Biochemist: The site on VspR, a transcriptional regulator from Vibrionales, is a helical surface where leucines and a phenylalanine lie among charged and polar side chains. How does a binder cover the greasy parts without stranding polar groups away from water?

The target sequence is: MNTIIKINAHMFNLLIENKMDDFSVIELRNALLSQDVSFTDKEEARQYVYRQLLSFEKNGWLTSLGKRRDKRYSITDKFRAQSFTPKSDEKVKASNCVGNIIEILVQEKKEHEAELAITLGEVEEYQSLLNRFPNDEEILLPLFDAAKERSAKLLGKVNALTNRLQVKNSKVSLC

The starting minibinder, 69 residues long, is: SNEEEEARIYIERGVKEGDKDAMQALYELVKENDPEIIDAQVPRLQAGIESPNSDISVFSLKILLLHLQ

Computed backbone of the complex, before any changes:
């Protein structure tokens, strides 16, 4: 019945493919930076997503609550009822070769971030146990130190992938 | 900004003195604000990972994870 509306490919991927809902501008910017490395500047990425958020709010597809840094955006029923397709002029066609490498690195970064969250939780629990049971230090301290080392290594991996993903694609070799 | 200066103060007290109240205050501040408020402090936090004081090293890891989000 209704025509399918073409929307920004990044917003399609973030809101429909990744199912993001209830998010801040910063959360959306960070997700964009993880998805598309052509954005090398955090402020440029923030302005880009902010323009999209304004457009989506004007169309009634997003609603917001809160002020300034506490402002959060939510998907509306109008958005859920509407059929969308991404504009094909950027992501799908231009990314066959460069997109494969970038998608691999983004996926690896996500995997390291997930592992980092798990190991940081482990570090925090060992610290909690050491605080509550100081007499158990001889057993807990080696476990704590090992978990910290794993966390530091994962952080280094995330940082390296983030740095590579921030480099402009002008240096990218052909696939 | 006010948040950048607050973050600097909390990081100094947290990393230098192991002040747990400053650590918690910073965690909440970074969680609620742009990660860029601590950009200038990243080298200090990275050095904090190497601290023999476990409160400082865990604090540094937690904040750096939030910063990379």
């Amino acid at each position: 019945m209704n025509t399918i509306i073409k929307i920004n490919a990044h917003m399609f991927n973030l809101l429909i493919e990744n199912k993001m809902d209830d998010f801040s501008v910063i959360e959306l910017r960070n997700a964009l930076l993880s998805q598309d490395v052509s954005f090398t500047d955090k402020e440029e990425a923030r302005q880009y997503v902010y323009r999209q958020l304004l457009s989506f709010e004007k169309n009634g597809w997003l609603t917001s609550l809160g002020k300034r840094r506490d402002k959060r955006y939510s998907i509306t029923d109008k958005f859920r009822a509407q059929s969308f397709t991404p504009k094909s002029d950027e992501k799908v066609k231009a990314s066959n070769c460069v997109g494969n490498i970038i998608e691999i690195l983004v996926q690896e970064k996500k995997e390291h971030e997930a592992e980092l969250a798990i190991t940081l939780g482990e570090v925090e629990e060992y610290q909690s146990l050491l605080n509550r049971f100081p007499n158990d230090e001889e057993i807990l301290l080696p476990l704590f130190d090992a978990a910290k080392e794993r966390s530091a290594k994962l952080l280094g991996k995330v940082n390296a992938l983030t740095n590579r993903l921030q480099v402009k694609n002008s240096k990218v070799s052909l696939c | 900004s006010n948040e950048e200066e607050e973050a600097r103060i909390y990081i100094e007290r947290g990393v230098k003195e192991g002040d747990k109240d400053a650590m918690q205050a910073l965690y909440e501040l970074v969680k609620e604000n742009d990660p860029e408020i601590i950009d200038a402090q990243v080298p200090r936090l990275q050095a904090g990972i190497e601290s023999p004081n476990s409160d400082i090293s865990v604090f540094s890891l937690k904040i750096l994870l939030l910063h990379l989000q």

Structural biologist: The structures and binding outcomes here are all computational estimates, with no measurement behind them. The binder lays its fourth helix along that surface. We compare each mutant with the incumbent, meaning the best design so far.

Biochemist: Could D34->N boost the binder's affinity for the target?

Structural biologist: No, predicted binding stays level. Binder position 34 lies in a loop, and neither aspartate nor asparagine keeps up any contact with the target, so removing the charge seems to matter little. The starting design remains the incumbent.

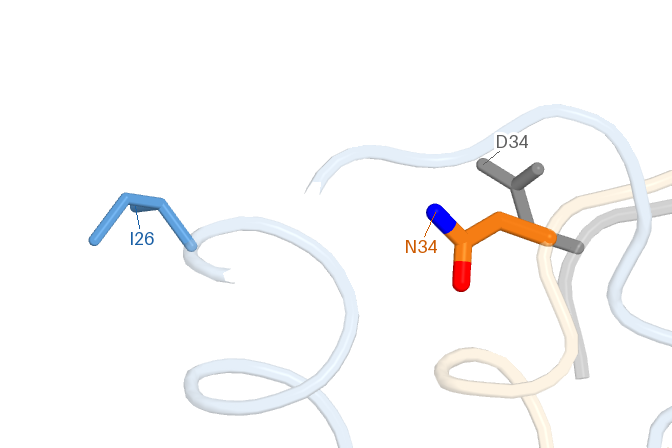
D34->N is shown with target I26, with the old side chain in gray, the new one in orange and the target in blue. In every panel, a dashed line is a polar contact in that particular model; the discussion ignores those that don't recur across predictions.

Biochemist: Does L64->E hurt binding?

Structural biologist: Yes, it is predicted to hurt badly. L64, on the binder's fourth helix, rests against target L155, and with glutamate there the complex cannot be modelled with confidence. A carboxylate beside a leucine would probably lose water and gain no polar partner. L64 stays.

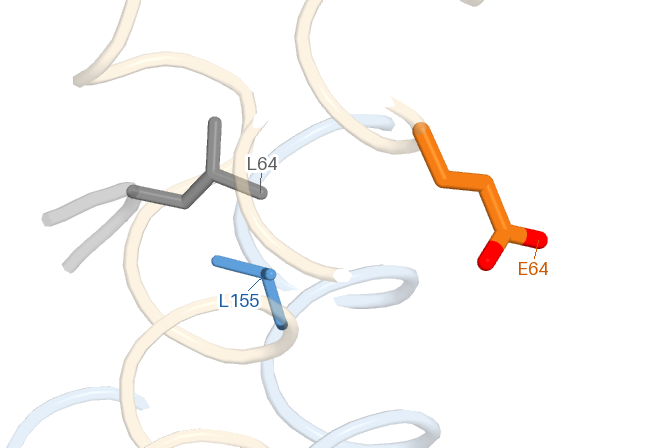
L64->E is shown with target L155, with the mutant laid onto the incumbent's pose.

Biochemist: Should I prioritize E36->Y when choosing which binders to make?

Structural biologist: There is no particular reason to, as computed binding is about the same. On the binder's third helix, neither glutamate nor tyrosine engages the target steadily. An aromatic ring presumably adds little without a surface to cover, and we keep E36.

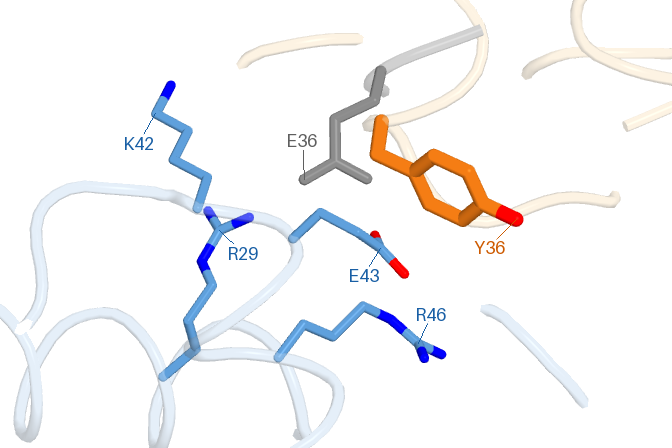
E36->Y is shown with target R29, K42, E43 and R46.

Biochemist: Is L61->W deleterious to binding?

Structural biologist: Yes, severely so in the prediction. Binder L61 sits on the fourth helix, nestled against target K148, S151 and A152. The tryptophan mutant has no reliable placement, so I can only infer that its rigid double ring is too bulky for that space. The leucine is retained.

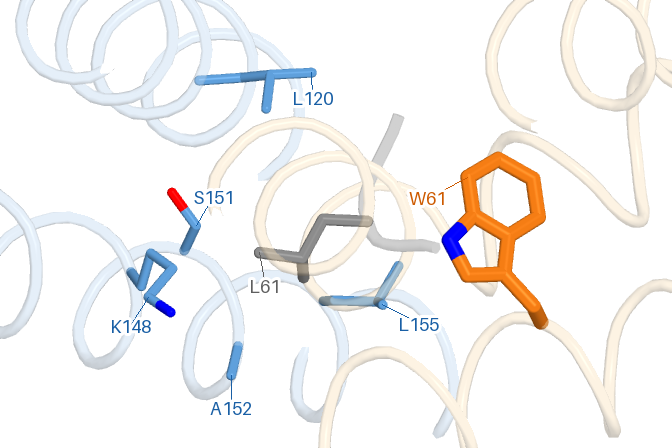
L61->W is overlaid on the incumbent's pose, with target L120, K148, S151, A152 and L155.

Biochemist: At the same position, does L61->E compromise recognition of the target?

Structural biologist: Yes, modelled recognition suffers, though less than with tryptophan. You might imagine glutamate pairing with target K148, but no dependable arrangement emerges to support that. Lysine also has a long hydrocarbon stem, and leucine probably suits that stem and the nearby A152 better than a charged group does. We keep L61.

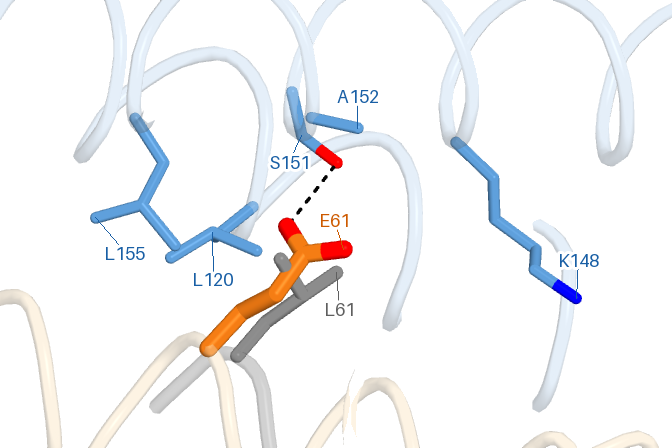
L61->E is shown with target L120, K148, S151, A152 and L155.

Biochemist: Is the V58->T mutant an improvement or a regression over the incumbent?

Structural biologist: A large predicted regression. Binder V58, a turn away from L61, leans on target Q127 and F144, while the threonine mutant's position on the target is uncertain. Threonine has nearly the shape of valine, with a hydroxyl replacing a methyl, so the likely cost is polarity beside the phenylalanine ring. V58 stays.

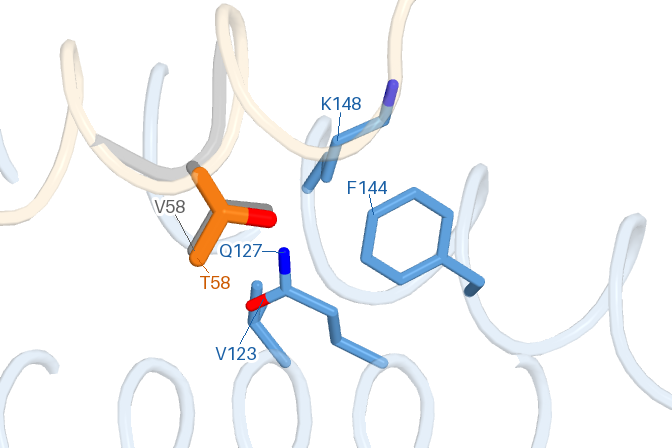
V58->T is shown with target V123, Q127, F144 and K148.

Biochemist: Could K62->Y strengthen binding?

Structural biologist: No, it is expected to weaken binding sharply. Binder K62, also on the fourth helix, lies along target L120 and E124, and its amino group forms a salt bridge with E124. Tyrosine yields no trustworthy model of the complex. It lacks both the charge and the flexibility of lysine, and either loss could matter. The incumbent stands.

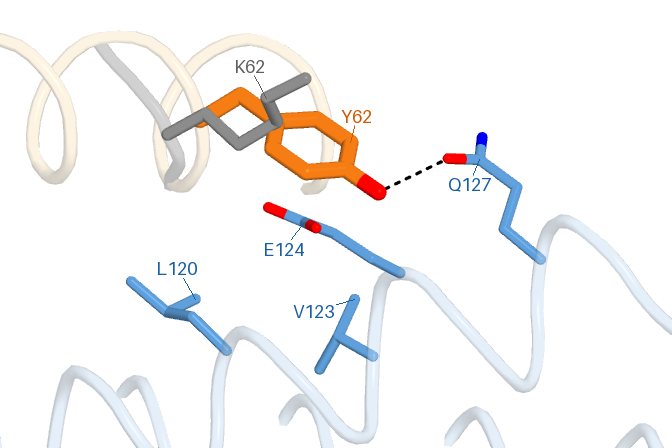
K62->Y is shown with target L120, V123, E124 and Q127.

Biochemist: Does N33->D hurt binding?

Structural biologist: No, predicted binding is essentially unchanged. N33, in a binder loop, only grazes target R69. Aspartate could in principle pair with that arginine, but it makes no lasting contact with the target. A nearby opposite charge does not guarantee a salt bridge. N33 is kept.

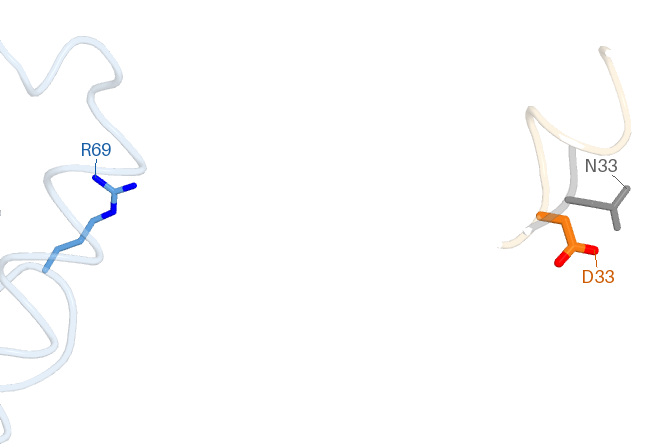
N33->D is shown with target R69.

Biochemist: Does D39->E deserve priority among the binders to make?

Structural biologist: Not especially, because modelled binding holds level. This mutation on the binder's third helix keeps the charge and adds a methylene, yet the longer side chain finds no steady partner on the target, just like the shorter one. We still have the starting design.

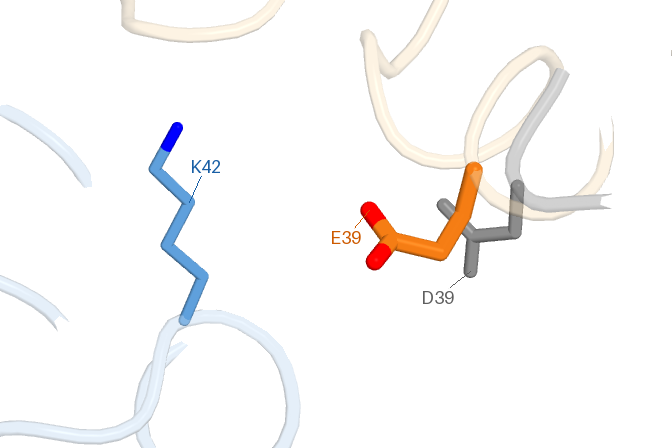
D39->E is shown with target K42.

Biochemist: Is S54->R deleterious to binding?

Structural biologist: No, it is predicted to be advantageous. Binder S54, early in the fourth helix, touches target F144. Arginine keeps that contact and also reaches target L130. No salt bridge appears for it, so the gain plausibly comes from its long side chain covering more hydrophobic surface while the charged tip can stay in water. This mutant becomes the incumbent.

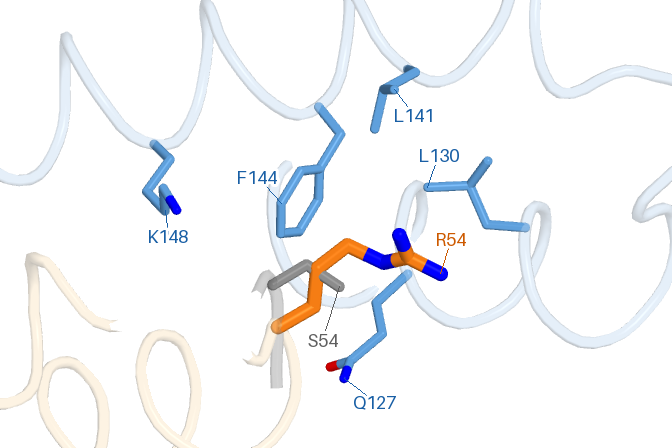
S54->R is shown with target Q127, L130, L141, F144 and K148.

Biochemist: With R54 in place, does L61->M compromise recognition?

Structural biologist: No, computed recognition is about the same. In this incumbent, binder L61 contacts target S151, whereas methionine meets L120, K148 and S151. Elsewhere, binder K62 gains packing against target E124, and binder L68 gains a contact with target T162 and a backbone hydrogen bond to target K109. In exchange, binder V58 loses target V123, and K62 loses target L120.

Being flexible and nonpolar, methionine seems to fit where tryptophan and glutamate do not, but the reshuffled contacts bring no clear advantage. L61 stays.

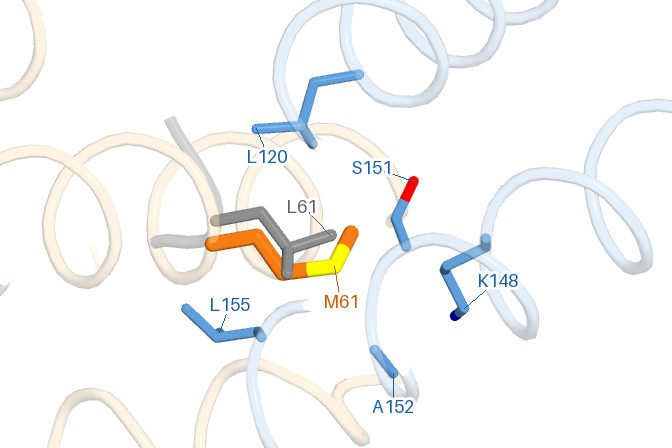
L61->M is shown with target L120, K148, S151, A152 and L155.

Biochemist: In terms of binding, is L68->A an improvement or a regression?

Structural biologist: A predicted improvement. Binder L68, at the far end of the fourth helix, presses on target L155 and V158, while alanine merely brushes those residues, K109 and N159. Binder K62 also gains packing against target E124, and a backbone hydrogen bond between binder N33 and target R69 disappears. The contacts do not readily explain the gain, though a smaller side chain may let the helix settle better. A68 joins R54 in the incumbent.

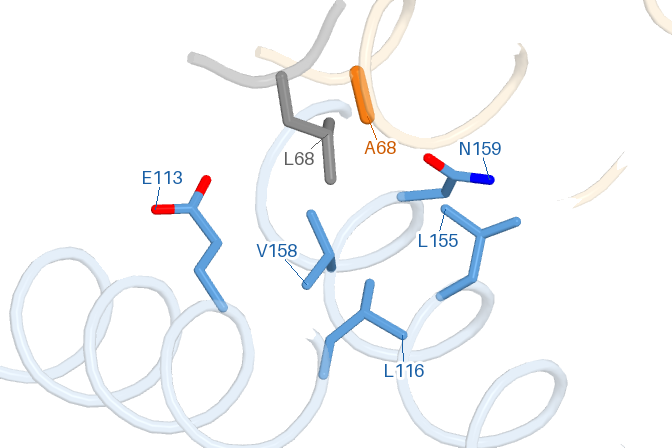
L68->A is shown with target E113, L116, L155, V158 and N159.

Biochemist: Could D55->P boost affinity?

Structural biologist: No, predicted affinity drops steeply. Binder D55, on the fourth helix, forms a hydrogen bond with target Q127, which proline scarcely reaches. Proline's side chain cannot make that bond, and its ring also constrains the backbone, so either effect may contribute. We keep D55.

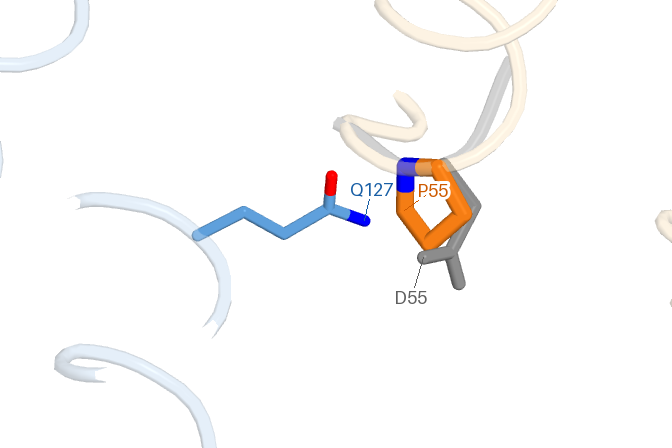
D55->P is shown with target Q127.

Biochemist: Does L65->A hurt binding?

Structural biologist: No, it helps in the prediction. Binder L65, on the fourth helix, sits against target L116, and alanine keeps that same partner, so the contacts alone give no explanation. Alanine favors helix formation, and less bulk may allow a closer approach, as it might a turn away at position 68. The new incumbent carries R54, A65 and A68.

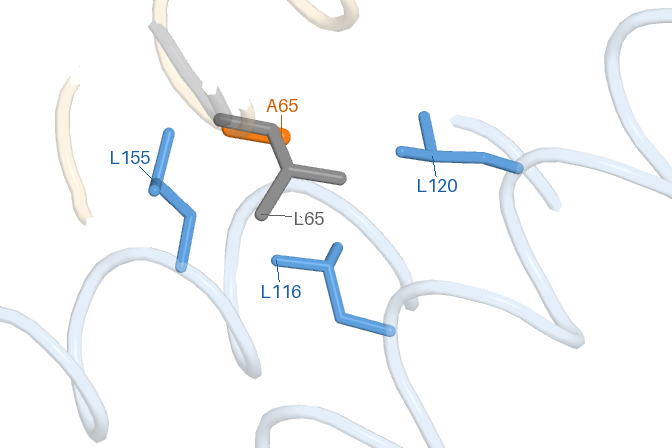
L65->A is shown with target L116, L120 and L155.

Biochemist: Should I prioritize D55->N?

Structural biologist: No, deprioritize it, since computed binding falls. Both aspartate and asparagine at this binder position hydrogen-bond to target Q127, so a missing bond is not the explanation. The carboxylate may be the stronger acceptor, or its charge may stabilize the early part of the helix. Either idea also fits the proline result. D55 stays.

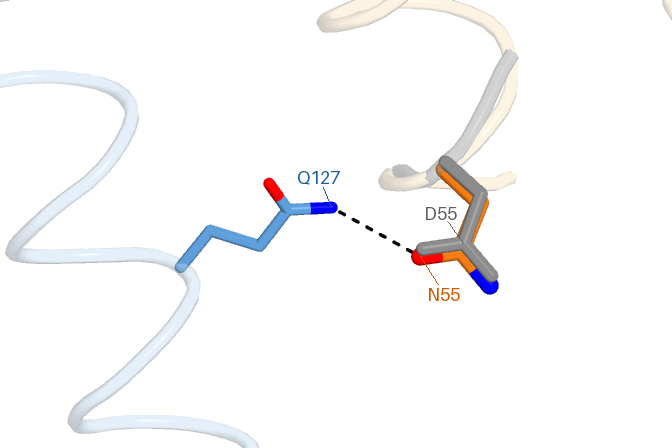
D55->N is shown with target Q127.

Biochemist: Is A68->S deleterious to binding?

Structural biologist: No, it is predicted to be neutral. Binder A68 now skims target K109, E113, L155, V158 and N159, and serine does likewise while adding a light touch on T162. Given that alanine outranks leucine here, small size seems to matter more than polarity. The incumbent keeps A68.

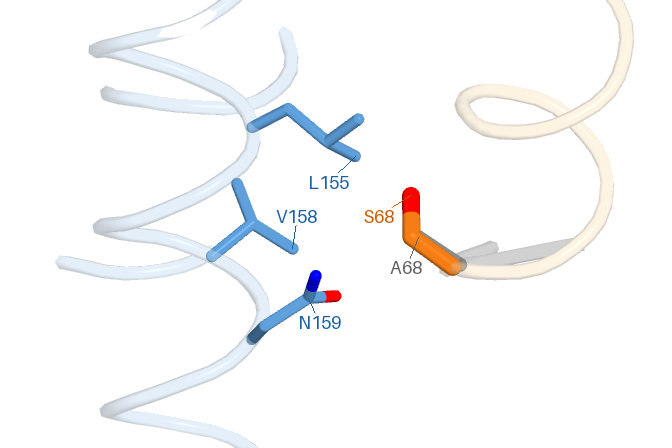
A68->S is shown with target L155, V158 and N159.

Biochemist: Which design comes out best overall?

Structural biologist: The one carrying S54->R + L65->A + L68->A. Its predicted binding is far better than that of the starting design, and its interface is modelled with confidence.

Its sequence is: SNEEEEARIYIERGVKEGDKDAMQALYELVKENDPEIIDAQVPRLQAGIESPNRDISVFSLKILALHAQ

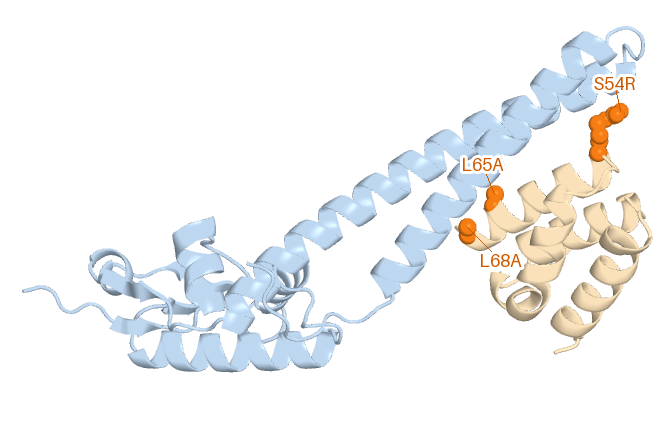
The whole final complex is shown with the target in pale blue, the binder in pale orange and the side chains changed by S54->R + L65->A + L68->A as orange spheres.

Biochemist: So what does this target want from a binder?

Structural biologist: The predictions favor an interface carried by the binder's fourth helix, with medium-sized nonpolar side chains at its center. V58 meets target V123, Q127 and F144, L61 meets target K148, S151 and A152, and L64 covers target L155. Methionine serves about as well as leucine at 61.

Around that center, they favor matched polar partners: aspartate at 55 for target Q127, and lysine at 62 for target E124. Binder S57 also hydrogen-bonds to target K148, although no mutant tests its importance. The two ends differ. Position 54 benefits from arginine's reach across target L130 and F144, whereas 65 and 68 do better with small side chains, alanine at 65 and alanine or serine at 68.

The mutations at binder positions 33, 34, 36 and 39 make little predicted difference. The changes the predictions warn against are a hydroxyl at 58, a negative charge at 61 or 64, tryptophan at 61, tyrosine at 62, and trading the aspartate at 55 for proline or even asparagine.